# Reading a minibinder's interface with a LysM protein

The target is a LysM domain-containing protein from Lactobacillaceae, possibly just one domain of it.

Target sequence: MFPDQIDTSKNYSKNGNVYYPVQNGDELWAIATANNTTTRKLAIINRIYPQSNLTPGKDILISKATK

Starting minibinder, 84 residues: SMSPRQRLYAILQFFYRQKNINADNVLTALQVLLVRAKASGEKKLYKLVSKNIKKVKKEEKAGSPDMVKKIKKLLKEAEKKLLA

Backbone model:
């Protein structure tokens, strides 16, 4: 149930931002890999540490809307 | 919950199956595991993970155009040692 289960079809857009709803056992580095981005980039835009524990049901911001 | 050994195996299988990976994500995964291996007292596993981290950092610093392929090779080598 750990990182081989990142289903990016669950990504959704809201106001131009893309989010991923955290599932039980998800790790930030796995989410980053599945979304073709870096853990560092995700940590920065979500204002968390790269090693932060993620809460199931809380969304991770994948990308911000461009302006 | 998974043991640190089981987590290493899962991490290796996950990255091996990816078409593209980057060193930042691999290093973060291994560093999270390193902390768990230290806390569990699994010294042999700690040394394996630590050695793999050093090798991946070396490849990232080299910045070669085939870095992904080389990192996957390093992960495959770690898997062999884990299963041996």
């Amino acid at each position: 149930m750990f990182p081989d289960q990142i289903d990016t079809s669950k990504n959704y857009s809201k106001n131009g931002n893309v989010y991923y709803p955290v599932q039980n056992g998800d790790e930030l580095w796995a989410i980053a890999t599945a979304n073709n981005t870096t853990t560092r980039k995700l940590a920065i835009i979500n204002r968390i540490y790269p090693q932060s524990n993620l809460t199931p049901g809380k969304d991770i911001l994948i990308s911000k809307a461009t302006k | 919950s998974m043991s640190p050994r089981q987590r290493l195996y899962a991490i290796l299988q996950f990255f091996y199956r990816q078409k593209n990976i980057n060193a930042d994500n691999v290093l973060t995964a291994l560093q999270v595991l390193l902390v768990r291996a230290k806390a569990s007292g699994e010294k042999k596993l700690y040394k394996l993970v630590s050695k793999n981290i050093k090798k991946v950092k070396k490849e990232e610093k080299a910045g070669s155009p085939d870095m992904v392929k080389k990192i996957k090779k390093l992960l495959k080598e770690a898997e062999k040692k884990l299963l041996a």

The target's site includes helical residues Trp29, Ala30, Thr33, Thr39 and Arg40, with loops supplying Phe2 through Ile6, Glu27, Asn36 through Thr38, Pro50 and Gln51.

All structures and binding outcomes here are computed estimates, and none has been measured. Mutations are always in the binder, and each mutant is compared with its parent, the best design so far.

## Helix 2 and the preceding loop

Asp24 touches target Thr38 and hydrogen-bonds to the backbone of Thr39 and Arg40, while Thr28 rests against target Trp29, Thr39 and Pro50. Can I order Asp24Glu + Thr28Val without worrying about losing binding?

Result: Yes, binding is predicted to improve, and this mutant becomes the parent. Glu24 keeps the backbone bond to target Arg40 and now lies against that residue. Val28 keeps threonine's neighbours and may suit their largely nonpolar surface better, though neither mutation is tested alone.

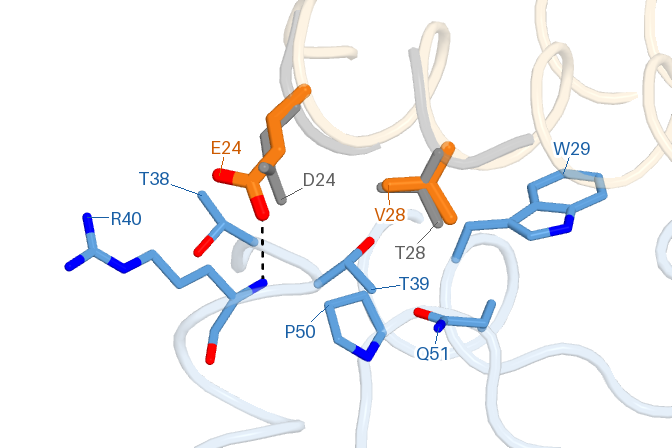
Asp24Glu + Thr28Val near target Trp29, Thr39, Arg40 and Pro50, with old side chains gray, new ones orange and target residues blue. Each close-up shows one of several predicted models, with close polar atoms joined by dashes; the text counts only contacts that most of the models share.

Loop residues Asn20 and Ile21 graze target Thr33, and Asn20 also brushes target Asn36. Weaker or stronger: the binder with Asn20Asp + Ile21Arg?

Result: Far weaker, by prediction. Neither new residue holds a target contact, and binder Phe14 and Phe15 lose packing. The new charges may unsettle the loop and adjoining helix.

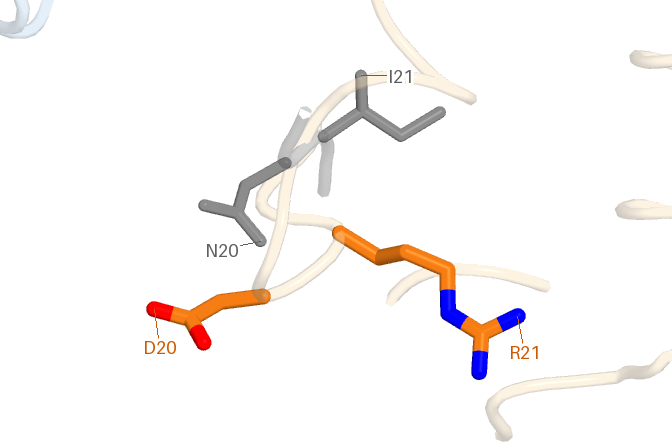
Asn20Asp + Ile21Arg, with the old binder overlaid on the new pose and no target residue close enough to draw.

## The helices facing target Trp29

Phe14 contacts target Pro3, Asp4, Trp29, Ala30 and Thr33, while Arg36 forms a salt bridge with target Glu27. If Phe14Leu + Arg36Glu were made, would binding suffer?

Result: Yes, predicted binding suffers greatly, and no reliable bound arrangement emerges. Losing the broad ring or placing like charges together could each be responsible.

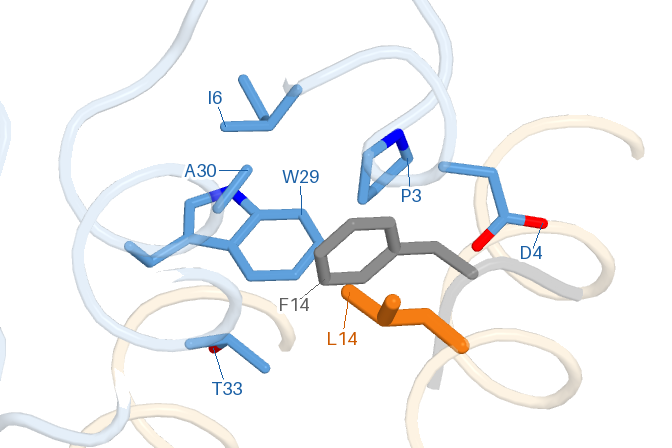
Phe14Leu among target Pro3, Trp29, Ala30 and Thr33.

Val32, on helix 2, touches target Gln51. Can I order Val32Met without losing binding?

Result: Yes, modelled binding improves, and Met32 is carried forward. It still touches target Gln51, perhaps fitting better through its longer, flexible chain. The contacts alone do not explain the gain, since some elsewhere are lost.

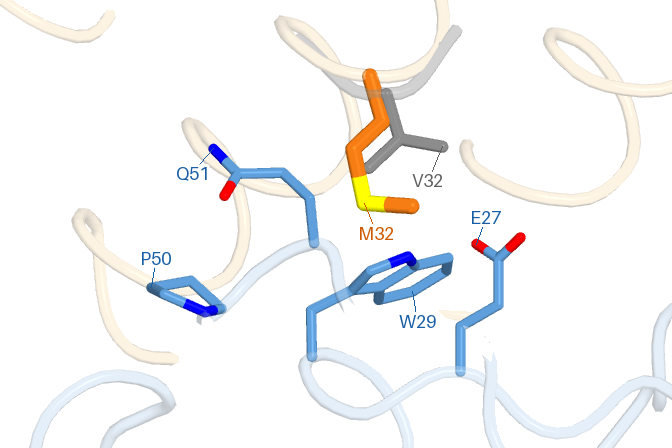
Val32Met near target Glu27, Trp29, Pro50 and Gln51.

Leu27, also on helix 2, has no lasting target contact. Weaker or stronger: the binder with Leu27Ile?

Result: Neither, by prediction, so the parent stays. Ile27 also makes no lasting contact, which probably explains why this conservative swap matters little.

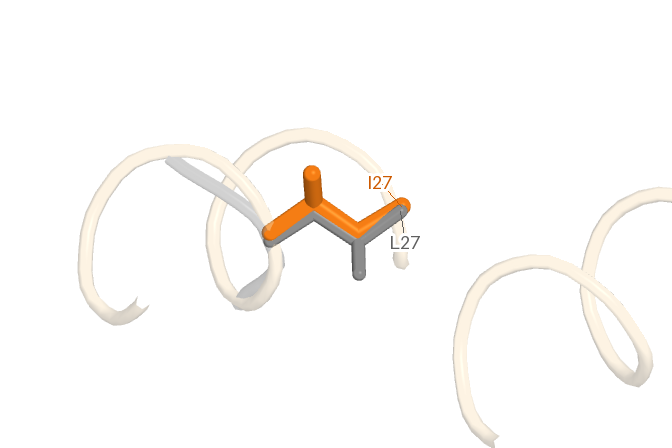
Leu27Ile, with no target residue near enough to show.

Phe15 lies against target Trp29 and Thr33, and Val28 against target Trp29 and Thr39. Would binding suffer with Phe15Asp + Val28Met?

Result: Yes, computed binding falls sharply, leaving the binder without a dependable placement. Aspartate may bury a charge where a ring fitted, and methionine may crowd the interface, but their effects cannot be separated.

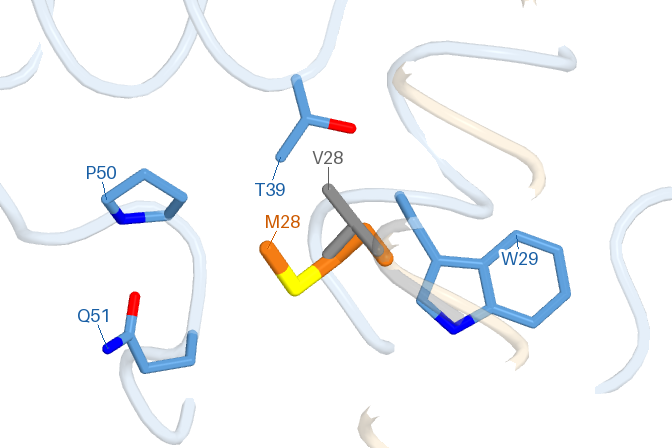
Val28Met beside target Trp29, Thr39, Pro50 and Gln51.

Ala10, on helix 1, touches target Phe2. Is Ala10Gly safe to order?

Result: Yes, binding is expected to hold steady, and the parent is kept. Gly10 only skims target Phe2 and Pro3, suggesting that the lost methyl group contributes little.

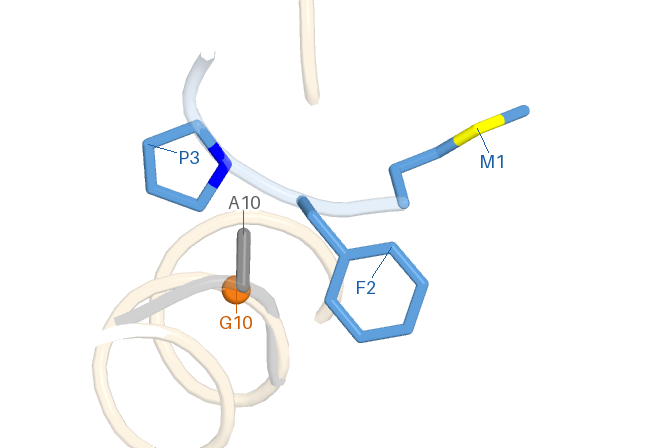
Ala10Gly near target Met1, Phe2 and Pro3.

Binder Ala29 sits against target Trp29. Weaker or stronger: the binder with Ala29Lys?

Result: Much weaker in the prediction, with no convincing complex. A long, charged lysine probably cannot fit where a methyl group meets the indole ring.

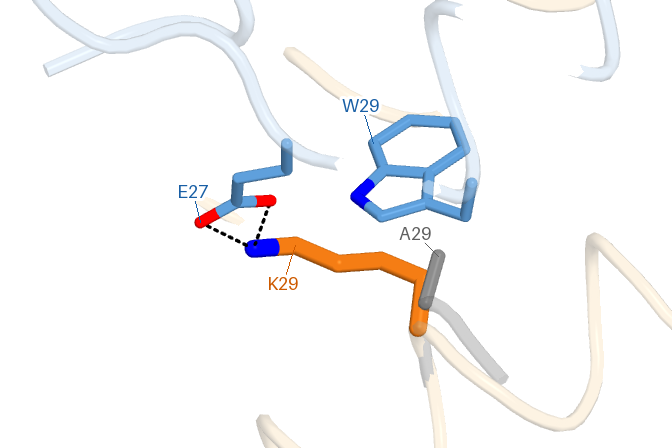
Ala29Lys beside target Glu27 and Trp29.

Phe14 now touches target Gln5, Ile6, Trp29, Ala30 and Thr33, while Glu24 engages target Arg40. If Phe14Tyr + Glu24Asp were made, would binding suffer?

Result: Yes, predicted binding suffers. Tyr14 hydrogen-bonds to the backbone of target Ala30 but loses Gln5 and Ile6. Asp24 regains its starting contacts and gives up packing against target Arg40. Lost packing at either position may outweigh the added hydrogen bonds.

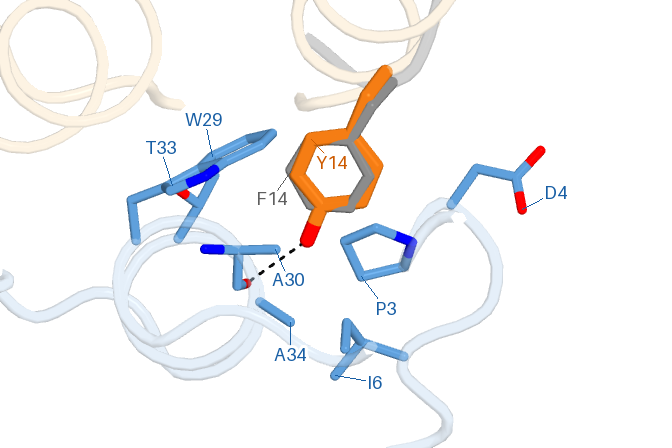
Phe14Tyr among target Ile6, Trp29, Ala30 and Thr33.

## The binder's loop and flanking helices

Asn20 lightly touches target Thr33 and Asn36. Can I order Asn20Leu without worrying about binding?

Result: No, modelled binding drops steeply. Leu20 makes no stable target contact, and binder Met2 loses target Phe2. So large an effect from so lightly engaged a residue suggests that asparagine helps shape the loop.

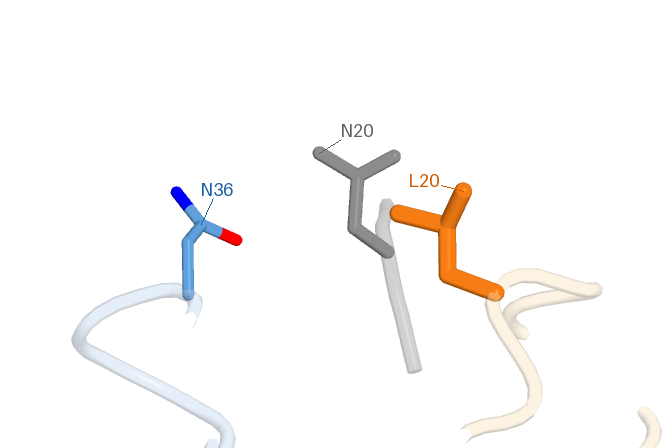
Asn20Leu near target Asn36.

Gln18, in the loop, rests on target Thr33, while Gln31, on helix 2, has no persistent target contact. Weaker or stronger: the binder with Gln18Ala + Gln31Glu?

Result: Stronger, by prediction, and this mutant becomes the parent. Ala18 only grazes target Thr33, and Glu31 remains unengaged. Binder Asn20 now settles against target Asn36, and binder Asn22 recovers a hydrogen bond to the backbone of target Thr37. The loop may seat better, though neither mutation can claim sole credit.

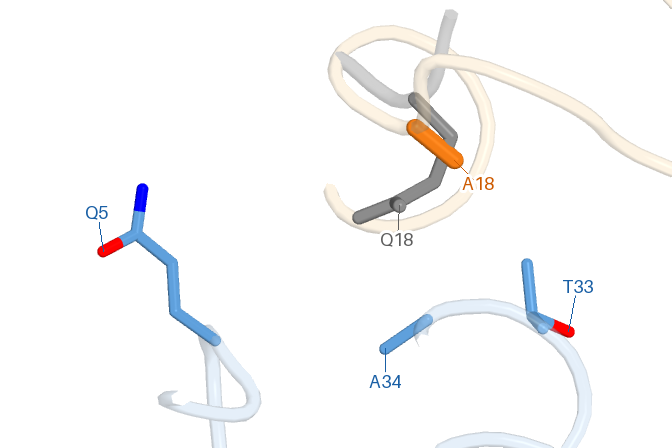
Gln18Ala near target Gln5, Thr33 and Ala34.

Phe15 contacts target Trp29 and Thr33, and Ala18 brushes that same threonine. Would Phe15Tyr + Ala18Ile hurt binding?

Result: Yes, computed binding suffers badly. Tyr15 adds a hydrogen bond to target Thr33, and Ile18 leans on it too. However, the contacts just gained by binder Asn20 and Asn22 vanish, and binder Phe14 loses target Ile6. Extra bulk may displace the loop.

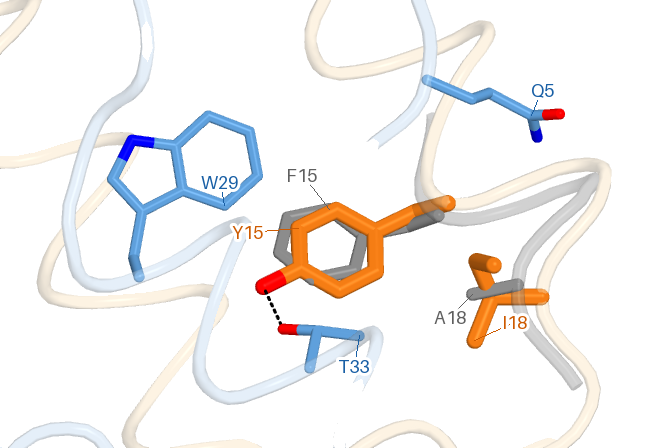
Phe15Tyr + Ala18Ile beside target Gln5, Trp29 and Thr33.

Neither Arg17 on helix 1 nor Glu77 on helix 4 consistently touches the target. Can I order Arg17Lys + Glu77Lys without losing binding?

Result: Yes, predicted binding holds steady, and the parent stays. Binder Met2 picks up target Met1, but neither lysine engages the target, probably explaining the tolerance.

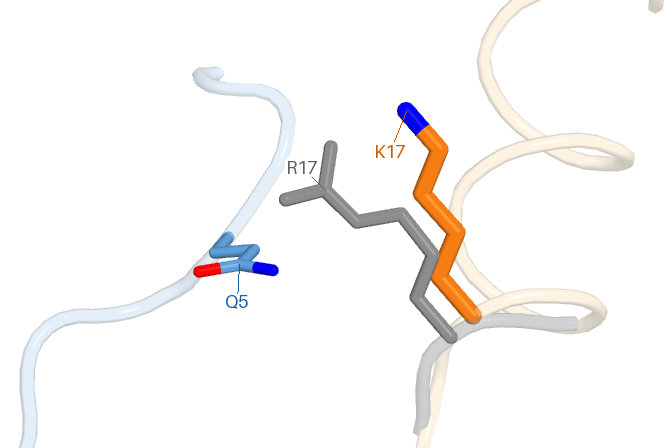
Arg17Lys near target Gln5.

Arg7 lies against target Phe2 and forms a salt bridge with Glu27, while binder Asn20 touches target Asn36. Weaker or stronger: the binder with Arg7Phe + Asn20Ser?

Result: Far weaker, as modelled. Phe7 keeps target Phe2 but loses the salt bridge, Ser20 hydrogen-bonds to target Asn36, and binder Phe14 loses target Gln5. The missing charge, an altered loop or both may be responsible.

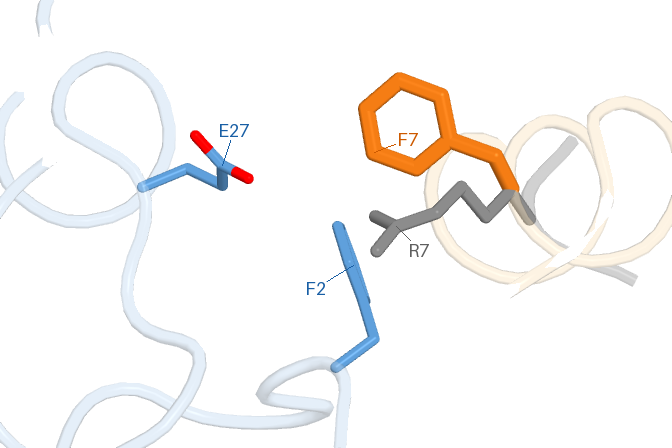
Arg7Phe beside target Phe2 and Glu27.

Val28 nestles against target Trp29, Thr39 and Pro50, whereas Glu77 has no regular target partner. If Val28Glu + Glu77Lys were made, would binding suffer?

Result: Yes, binding is predicted to fall. Glu28 keeps the same neighbours, and Lys77 gains none. Since Glu77Lys is tolerated alongside Arg17Lys, the likelier cause is a carboxylate pressed against a largely nonpolar patch.

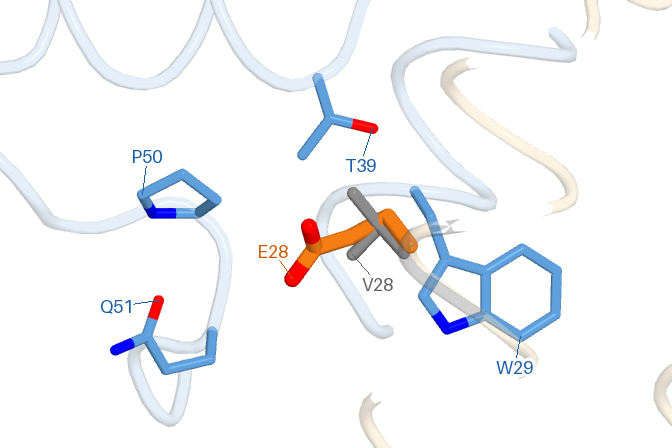
Val28Glu among target Trp29, Thr39, Pro50 and Gln51.

Asn20 rests against target Asn36. Is Asn20Thr safe to order?

Result: No, computed binding drops, so the parent stays. Thr20 hydrogen-bonds to target Asn36, but that apparently does not compensate. Asparagine readily adopts unusual turn geometries, which could explain why every mutant replacing it fares worse.

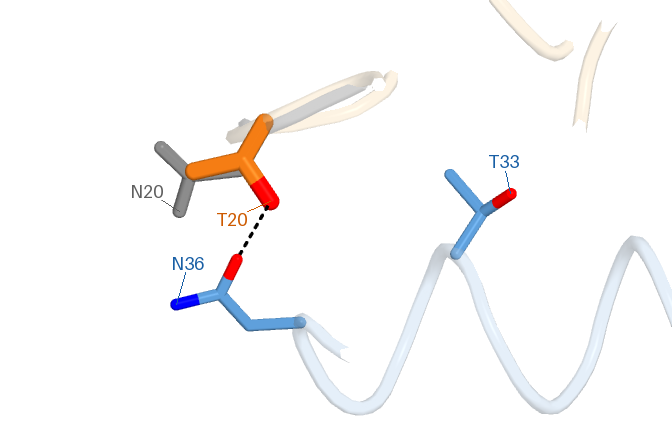
Asn20Thr near target Thr33 and Asn36.

## The whole interface

The best design carries Gln18Ala + Asp24Glu + Thr28Val + Gln31Glu + Val32Met. It is predicted to bind far better than the start, with a confidently modelled interface.

Its sequence: SMSPRQRLYAILQFFYRAKNINAENVLVALEMLLVRAKASGEKKLYKLVSKNIKKVKKEEKAGSPDMVKKIKKLLKEAEKKLLA

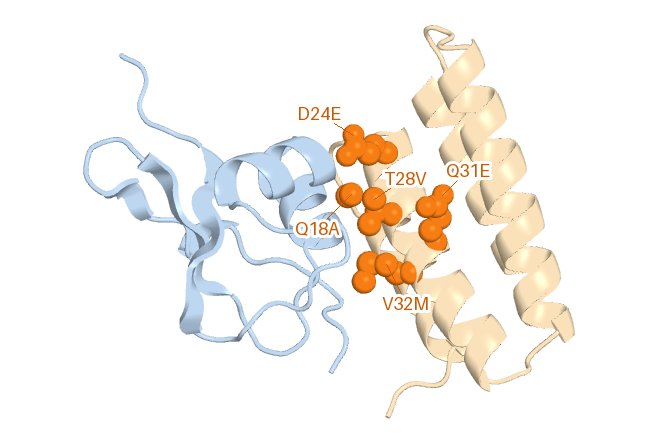
The whole final complex, with the target pale blue, the binder pale orange and side chains that differ from the start as orange spheres.

The predictions favor a nonpolar cluster around target Trp29: binder Ile11, phenylalanines at 14 and 15, valine at 28 and a small alanine at 29. Nearby, Met32 is preferred to valine against target Gln51.

Polar contacts flank this cluster. Binder Arg7 pairs with target Glu27, while binder Asn22, Glu24 and Asn25 hydrogen-bond to the target backbone between Thr37 and Arg40. Binder Ile11, Asn22 and Asn25 are never varied, so their roles rest on modelled contacts alone. In the loop, the predictions favor keeping Asn20 and pairing a small Ala18 with Glu31 on helix 2.

They disfavor charges within the cluster, replacement of Asn20 and extra bulk near target Thr33, even when the change adds a hydrogen bond.